Side-chain requirements for a nanobody against a Rhodococcus DUF732 protein

A largely helical surface that mixes amides and hydroxyls with aromatic and aliphatic groups poses a double problem: a binder must cover the nonpolar patches while finding partners for the polar groups it removes from water. The DUF732 domain-containing protein from Rhodococcus presented such a surface to a 126-residue nanobody. All structures and binding changes were computed, and none was measured in the laboratory.

Target sequence: MPSGFPGPTEPANVDARGQAFLDELKTKGVTVAGNGEIAISTANYICAAKRQGVPNDQISTFVTANVGSEAAASGAEITAEQAGATAQTYIDAASAKYCS

Starting nanobody: QVQLVESGGGLVQAGGSLRLSCAASGNILSSGVVGWYRQTPGSQRELVATINPAYTNSAGNTNYVDSVKGRFTISGDNAKNTVYLQMSSLKPEDTAVYYCNLLVWDFRRQELYNYWGQGTQVTVSS

Co-folded model of the target and the binder:
Amino acid sequence: MPSGFPGPTEPANVDARGQAFLDELKTKGVTVAGNGEIAISTANYICAAKRQGVPNDQISTFVTANVGSEAAASGAEITAEQAGATAQTYIDAASAKYCS
Amino acid sequence: QVQLVESGGGLVQAGGSLRLSCAASGNILSSGVVGWYRQTPGSQRELVATINPAYTNSAGNTNYVDSVKGRFTISGDNAKNTVYLQMSSLKPEDTAVYYCNLLVWDFRRQELYNYWGQGTQVTVSS
């Protein structure tokens, strides 16, 4: 082989906006674990909360906890201020690249 | 069915303190993010403070709006299925109906459930 068979088939549009979101996080200096599935679920939460009119601070409380938990699981230590700033980056990136 | 019940409101002199409680039917407060909101007549509800009671050891498990930082403290007691708002150094502009809110994220369904209490009145006299 080569069989003339291409490698893995490109994902549908859902994967494209998810990739755009992950790329925006990377551009802003945010590293995500694995294939970004948890980050994508976090983006889905952000979009759902924004559609319901949930204020940013309440959205940020959820996202900050996820960021802090991911950092702790990877052995990193970050301050509450750093986790909050990263959460805001998630919220901004989801709003710009995913929640449309 | 989730039922949220606020209590602890009342009349207090400026500079005084009150402790609000939000109790949930069932063991559900630790399943989401709890927010205290307040509302005056003719205005939209304003977020005051939030807590994620499931992540008490995580960085940033609480948030406060600037107008209450240093005066209000939000906390949880998971054994009692209750979230508290300790209010100190109260000012007349803190006068409002205070509401407890619970947001629950269903990870598998990718759905957000939003629950509200009926509110408790706080009145701060000058």

Numbering is sequential along each chain and follows no antibody scheme. At the outset, the binder's CDR3 lay against the target between Ser41 and Phe62, while its CDR2 and framework met the stretch around target Gln58 and Thr61. Each candidate carried substitutions in the binder and was compared with the best design so far, the incumbent.

1. The Leu103→Gly, Trp105→Ser and Asn114→Asp variant showed greatly reduced predicted binding. In CDR3, Leu103 had rested against target Val54 and Gln58, Trp105 had covered target Asn44, Tyr45 and Phe62, and Asn114 had hydrogen-bonded to target Gln52. No reliable pose emerged. The loss of so much nonpolar surface was a plausible cause, although the substitutions were not separated.

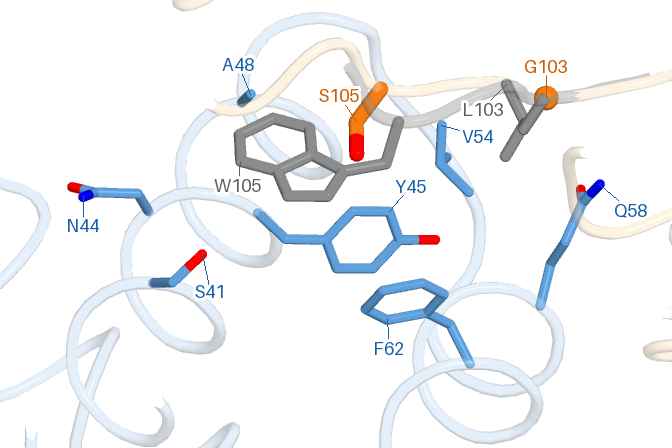
Trp105→Ser and Leu103→Gly laid onto the earlier pose near target Tyr45, Val54 and Phe62, with old side chains gray, new ones orange and target residues blue. In every panel, a dashed line is a polar contact in that particular model; the text follows the consensus of the predictions, so the two can differ.

2. Introduced together into CDR2, Asn52→Gly and Tyr55→Phe gave an improved predicted affinity. Asn52 had grazed target Thr61, Phe62 and Ala65, whereas glycine grazed only Thr61. Phe55 kept the tyrosine's contact with target Ala65 and added Gly68, while binder Ala59 left target Ala80. Removing poorly used polar groups may have let the loop settle. Both substitutions entered the incumbent.

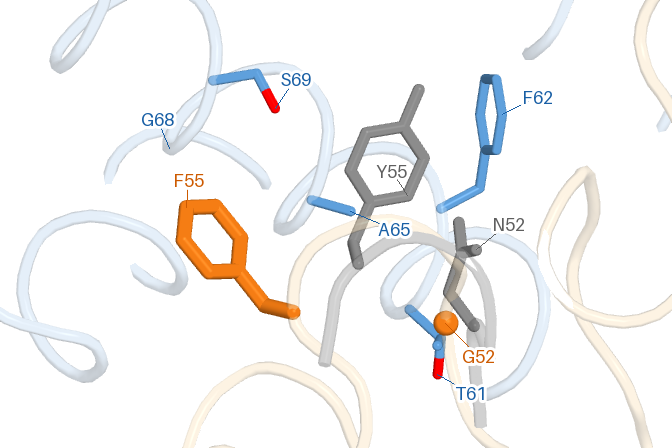
Tyr55→Phe and Asn52→Gly beside target Thr61, Phe62, Ala65 and Gly68.

3. Val34→Ala with Pro53→Ala rendered the binder far less potent in the prediction. Val34 in CDR1 had only brushed target Gln58, and Pro53 in CDR2 had lain against target Ala65. The candidate could not be placed with confidence. Such modest contacts hardly explained this, and the residues may instead have supported the shape of the loops.

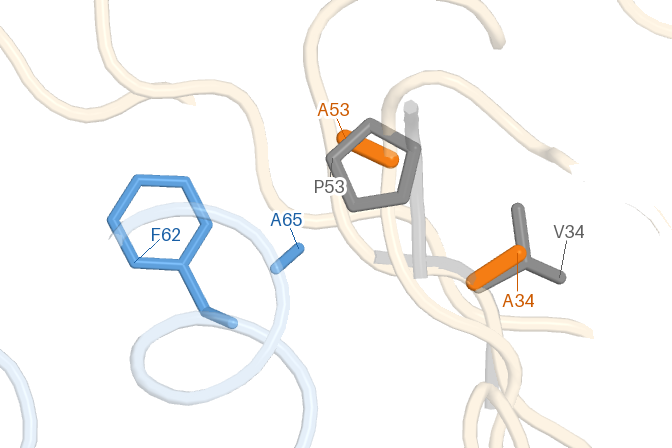
Pro53→Ala and Val34→Ala laid onto the earlier pose, with target Phe62 and Ala65.

4. The Phe107→Tyr variant was expected to bind more weakly than the incumbent. At the CDR3 tip, phenylalanine had contacted target Ser41 and Phe62. Tyrosine kept Ser41 and hydrogen-bonded to target Asn66, but lost Phe62. The new bond apparently did not repay the lost aromatic contact.

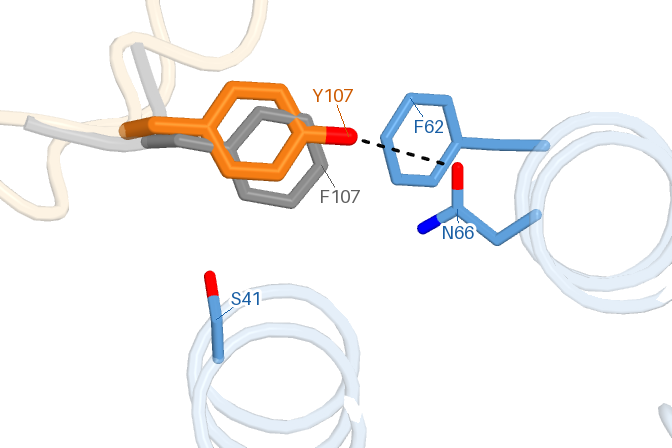
Phe107→Tyr with target Ser41, Phe62 and Asn66.

5. Asn114→Thr yielded a tighter binder in the model. In the incumbent, this CDR3 asparagine now only skimmed target Gln52. Threonine formed a hydrogen bond to it, and binder Phe107 gained contact with target Ile38. The short, branched side chain probably held its hydroxyl in a better position than the more flexible amide could reach. Thr114 was carried forward.

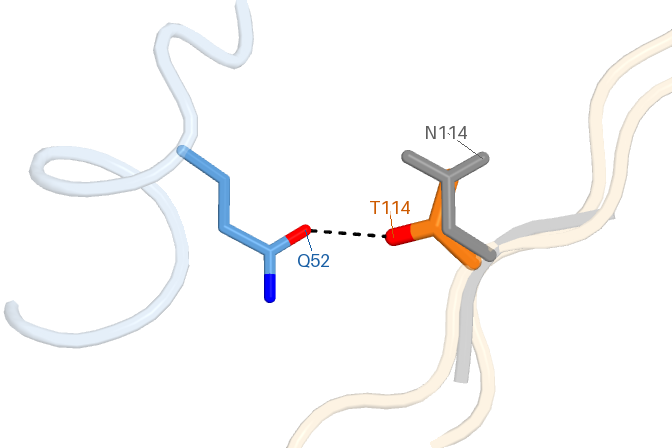
Asn114→Thr beside target Gln52.

6. The Gln110→Lys and Thr114→Ile variant showed a steep fall in predicted binding. Gln110 in CDR3 had nestled against target Ser41 and Asn44, hydrogen-bonding to both, while Thr114 had bonded to target Gln52. No credible complex was obtained. Lysine cannot accept a hydrogen bond and isoleucine lacks a hydroxyl, so either could have been responsible.

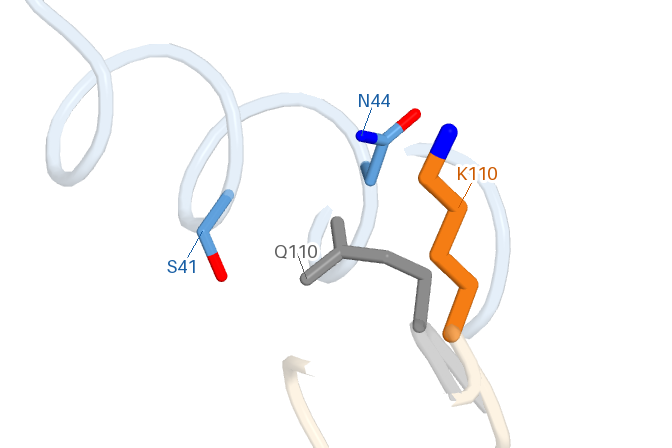
Gln110→Lys near target Ser41 and Asn44.

7. Introduced into CDR2, Gly52→Asn and Asn57→Ser severely compromised the computed affinity. The restored Asn52 again grazed target Thr61, Phe62 and Ala65, and binder position 57 made no lasting contact in either form. Binder Phe55 lost target Thr64 and Gly68, although binder Asn63 gained target Asp57. A side chain at position 52 may have displaced the loop, but Ser57 could also have contributed.

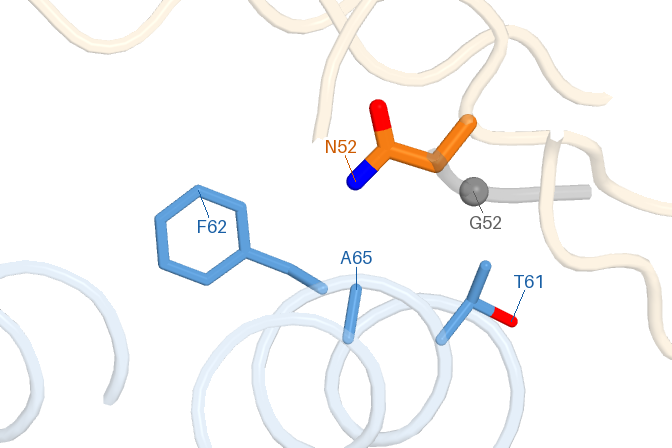
Gly52→Asn facing target Thr61, Phe62 and Ala65.

8. Phe55→Asn, Asn101→Asp and Arg108→Tyr rendered the binder more potent in the prediction. Phe55 had lain across target Thr64, Ala65, Gly68 and Ala83, all of which asparagine relinquished. In CDR3, Asp101 retained the hydrogen bond to target Gln58, and position 108 remained without persistent contact. In the framework, however, Asn61 gained a hydrogen bond to the backbone of target Thr61 and contact with target Thr64, while Asn63 settled against target Asp57. Closer seating of the framework may have outweighed the lost aromatic contacts. No single substitution could be credited, and all three entered the incumbent.

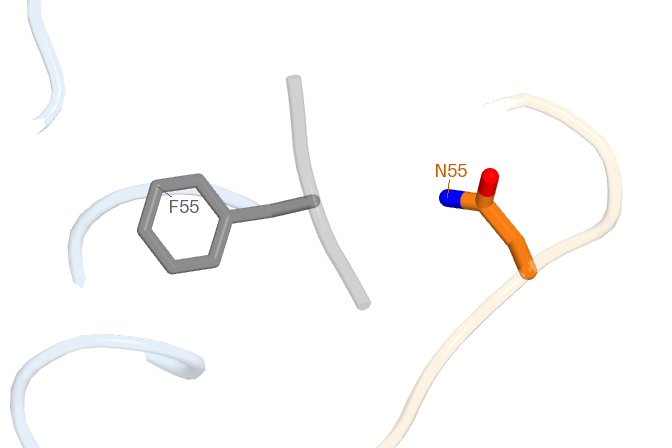
Phe55→Asn, with the old binder laid onto the new pose and no target residue close enough to draw.

9. The Gln110→Asn and Thr114→Asp variant was expected to bind much more weakly than the incumbent. Asn110, a methylene shorter, lost the bonds to target Ser41 and Asn44 and only brushed the latter. Asp114 disengaged from target Gln52, and the newly gained framework contacts disappeared. Nonpolar contacts added elsewhere, including binder Trp105 with target Ala48, evidently did not compensate.

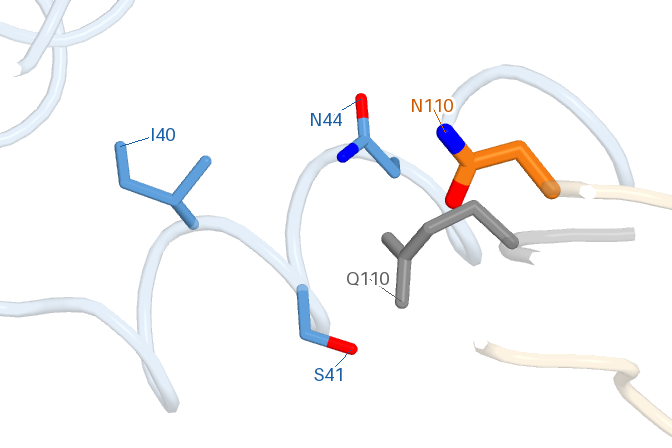
Gln110→Asn with target Ile40, Ser41 and Asn44.

10. Thr114→Val yielded a far looser binder in the model. Valine has nearly the shape of threonine, with a methyl in place of the hydroxyl. The hydrogen bond to target Gln52 gave way to a glancing contact, and binder Asn63 no longer rested against target Asp57. This comparison suggested that threonine's advantage lay in its hydroxyl and that branching alone was insufficient.

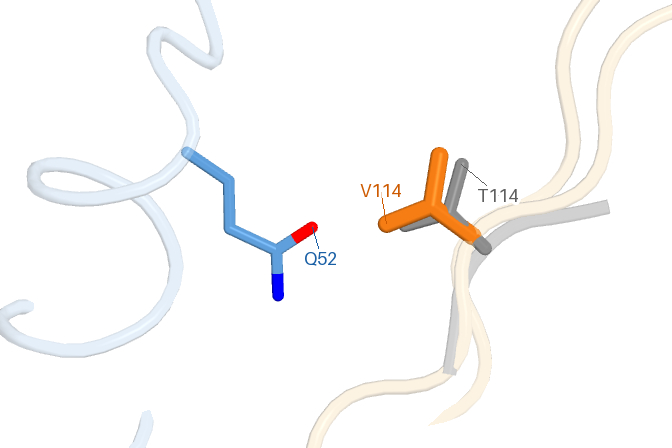
Thr114→Val beside target Gln52.

11. The Phe107→His variant showed reduced predicted binding. Phenylalanine had been seated against target Ile38 and Ser41. Histidine only skimmed Ser41, and binder Gln110 also lost its close fit against that serine. Together with the tyrosine result, this implied a preference for a wholly nonpolar ring.

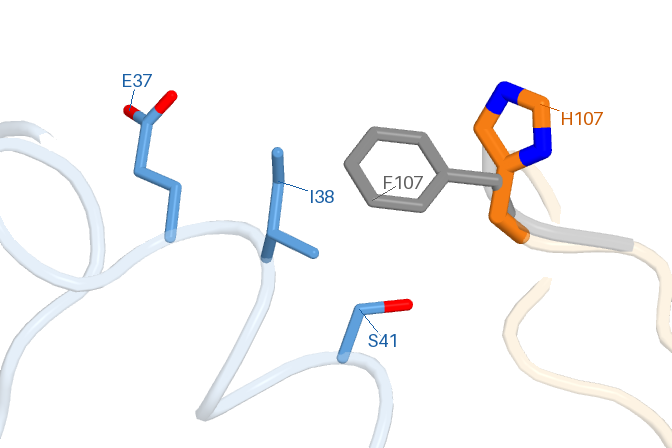
Phe107→His near target Glu37, Ile38 and Ser41.

12. Introduced together, Ile51→Leu, Gly52→Leu and Phe107→Pro sharply lowered the computed affinity. Ile51 and Gly52 in CDR2 had lightly touched target Thr61, and Phe107 had covered target Ile38 and Ser41. The model found no dependable arrangement. Crowding at position 52 and loss of the ring at 107 were both possible causes.

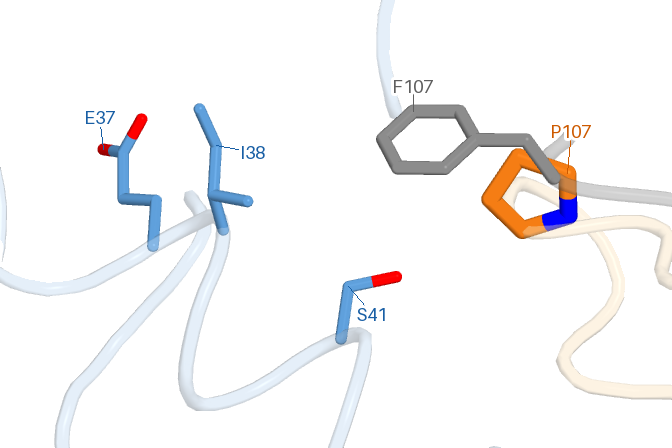
Phe107→Pro near target Glu37, Ile38 and Ser41.

13. Pro53→Ala, Leu103→Met and Gln110→Ser rendered the binder much less potent in the prediction. The original residues had engaged, respectively, target Ala65, target Val54 and Gln58, and target Ser41 and Asn44. The new pose was too uncertain to interpret. Methionine preserves hydrophobicity, but serine probably lacked glutamine's reach, and alanine may have loosened CDR2.

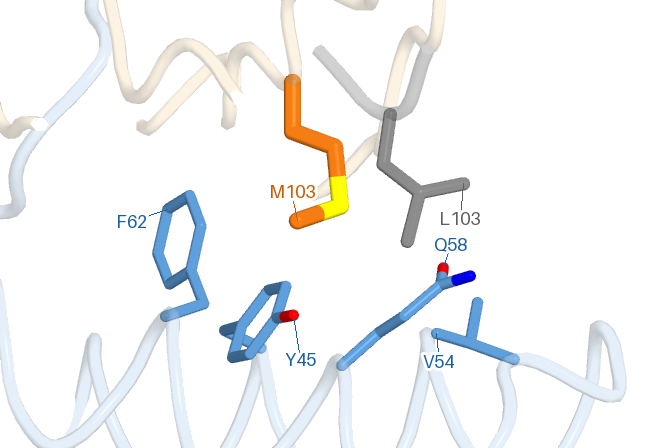
Leu103→Met among target Tyr45, Val54, Gln58 and Phe62.

14. The Gly52→Asn, Pro53→Ser and Asp101→Glu variant was expected to bind far more weakly than the incumbent. Asn52 once more brushed target Thr61, Phe62 and Ala65, Ser53 lost proline's contact with Ala65, and Glu101 kept the bond to target Gln58. Binder Leu47 gained contact with that glutamine, but binder Asn61 lost its backbone bond to target Thr61 and its contact with Thr64. The pattern pointed to a disturbed CDR2 without excluding an effect of glutamate.

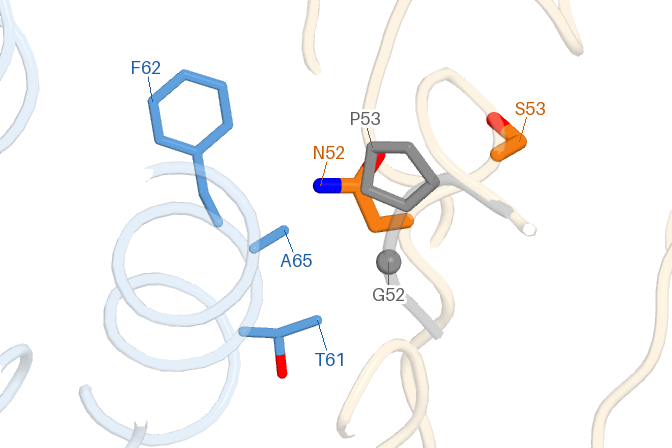
Gly52→Asn and Pro53→Ser facing target Thr61, Phe62 and Ala65.

15. Val34→Trp with Thr50→Val yielded a looser binder in the model. Despite its bulk, Trp34 only grazed target Gln58, as valine had. In CDR2, Val50 still lay against target Gln58 and Thr61 but lacked threonine's hydrogen bond to Gln58, and binder Asn61 left target Thr64. The missing hydroxyl was a likely contributor, though its effect was not isolated.

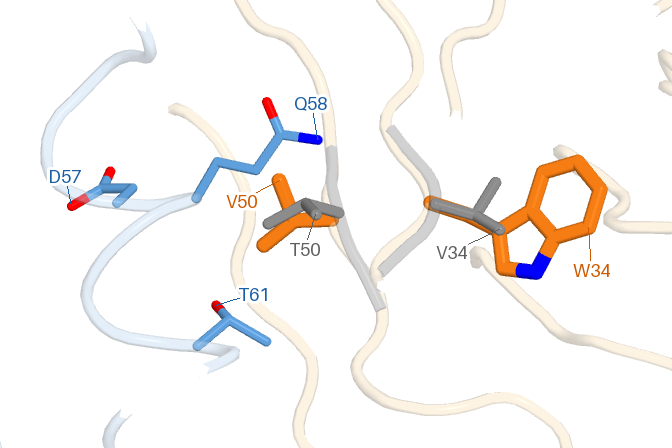
Thr50→Val and Val34→Trp with target Asp57, Gln58 and Thr61.

16. The Asp101→Asn, Leu103→Asn and Gln110→Asn variant showed greatly reduced predicted binding. Asn101 still bonded to target Gln58, but Asn103 largely withdrew from target Val54 and Gln58, and Asn110 again lost the bonds to target Ser41 and Asn44. Binder Phe107 left target Ile38 and binder Leu112 lost its backbone bond to target Gln52, although binder Trp105 gained target Ala48. Asparagine seemed too polar for position 103 and too short for 110.

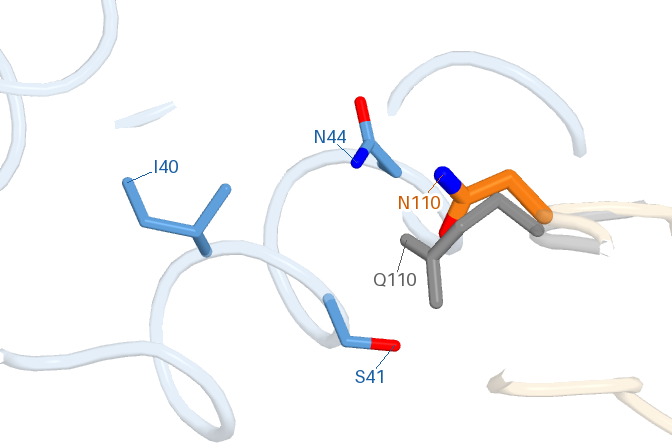
Gln110→Asn with target Ile40, Ser41 and Asn44.

17. Introduced together, Thr50→Ser, Trp105→His and Gln110→Asn severely compromised the predicted affinity. Thr50 had bonded to target Gln58. Trp105 had bonded to target Ser41 while covering Asn44, Tyr45 and Phe62, and Gln110 had bridged target Ser41 and Asn44. No trustworthy pose resulted. Each replacement remained capable of hydrogen bonding but was smaller, suggesting that reach and surface area also mattered.

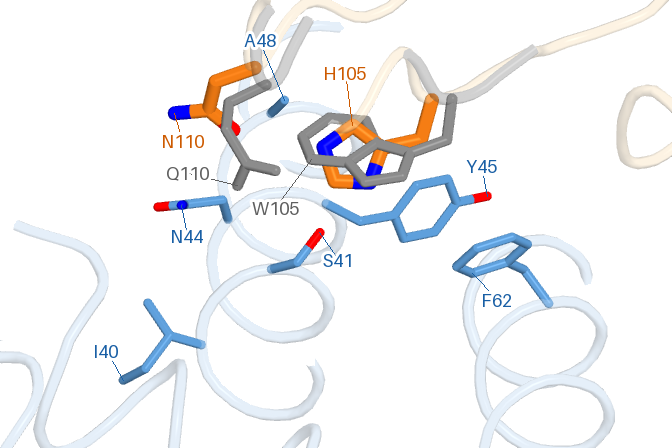
Trp105→His and Gln110→Asn laid onto the earlier pose near target Ser41, Asn44, Tyr45 and Phe62.

18. Thr50→Arg, Pro53→Asp and Leu112→Val rendered the binder far less potent in the prediction. Thr50 had fitted against target Gln58 and Thr61, and Pro53 against target Ala65. Leu112 in CDR3 had lain among target Tyr45, Ala48, Ala49 and Gln52, its backbone bonding to the last. The complex could not be modelled reliably. Charges in close-fitting positions and a shortened hydrophobic side chain could each have contributed.

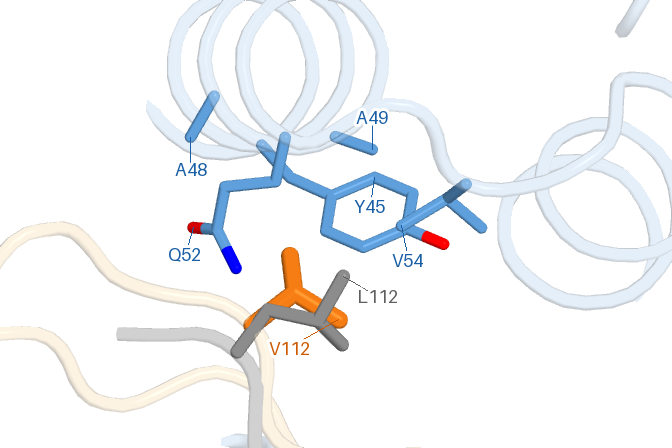
Leu112→Val among target Tyr45, Ala48, Ala49, Gln52 and Val54.

The best design overall was candidate 8, which differed from the start by Asn52→Gly, Tyr55→Asn, Asn101→Asp, Arg108→Tyr and Asn114→Thr. Its interface was modelled with confidence, and its predicted binding was far better than that of the starting nanobody.

Final sequence: QVQLVESGGGLVQAGGSLRLSCAASGNILSSGVVGWYRQTPGSQRELVATIGPANTNSAGNTNYVDSVKGRFTISGDNAKNTVYLQMSSLKPEDTAVYYCDLLVWDFYRQELYTYWGQGTQVTVSS

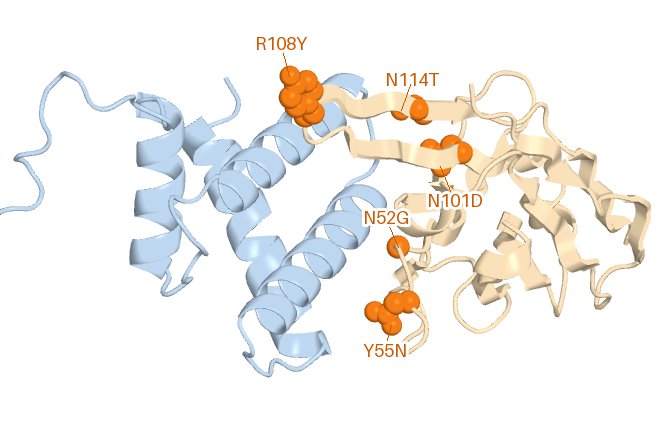
The whole final complex, with the target pale blue, the binder pale orange and side chains that differ from the start as orange spheres.

Against this target, the predictions favored a nonpolar CDR3 surface bordered by well-placed hydrogen bonds. Binder Trp105 covered target Tyr45 and Phe62, Leu103 met target Val54, and Leu112 lay against target Tyr45, Ala48 and Ala49. At binder position 107, beside target Ile38, phenylalanine was preferred to more polar rings. The clearest polar preference was for a hydroxyl at binder position 114, facing target Gln52. Target Ser41 and Asn44 appeared to need the full length of binder Gln110, while target Gln58 was served by binder Tyr37, Thr50 and Asp101. In CDR2, the predictions favored Gly52 and Pro53, with framework Asn61 and Asn63 bonding to the backbone of target Thr61 and Asp57, respectively; an aromatic ring at binder position 55 was dispensable in that setting. They disfavored smaller residues at binder positions 103, 105, 110 and 112, loss of the hydroxyls at 50 and 114, a side chain at 52 and replacement of Pro53. Apart from those at positions 107 and 114, these preferences were inferred from combined substitutions and remained less certain.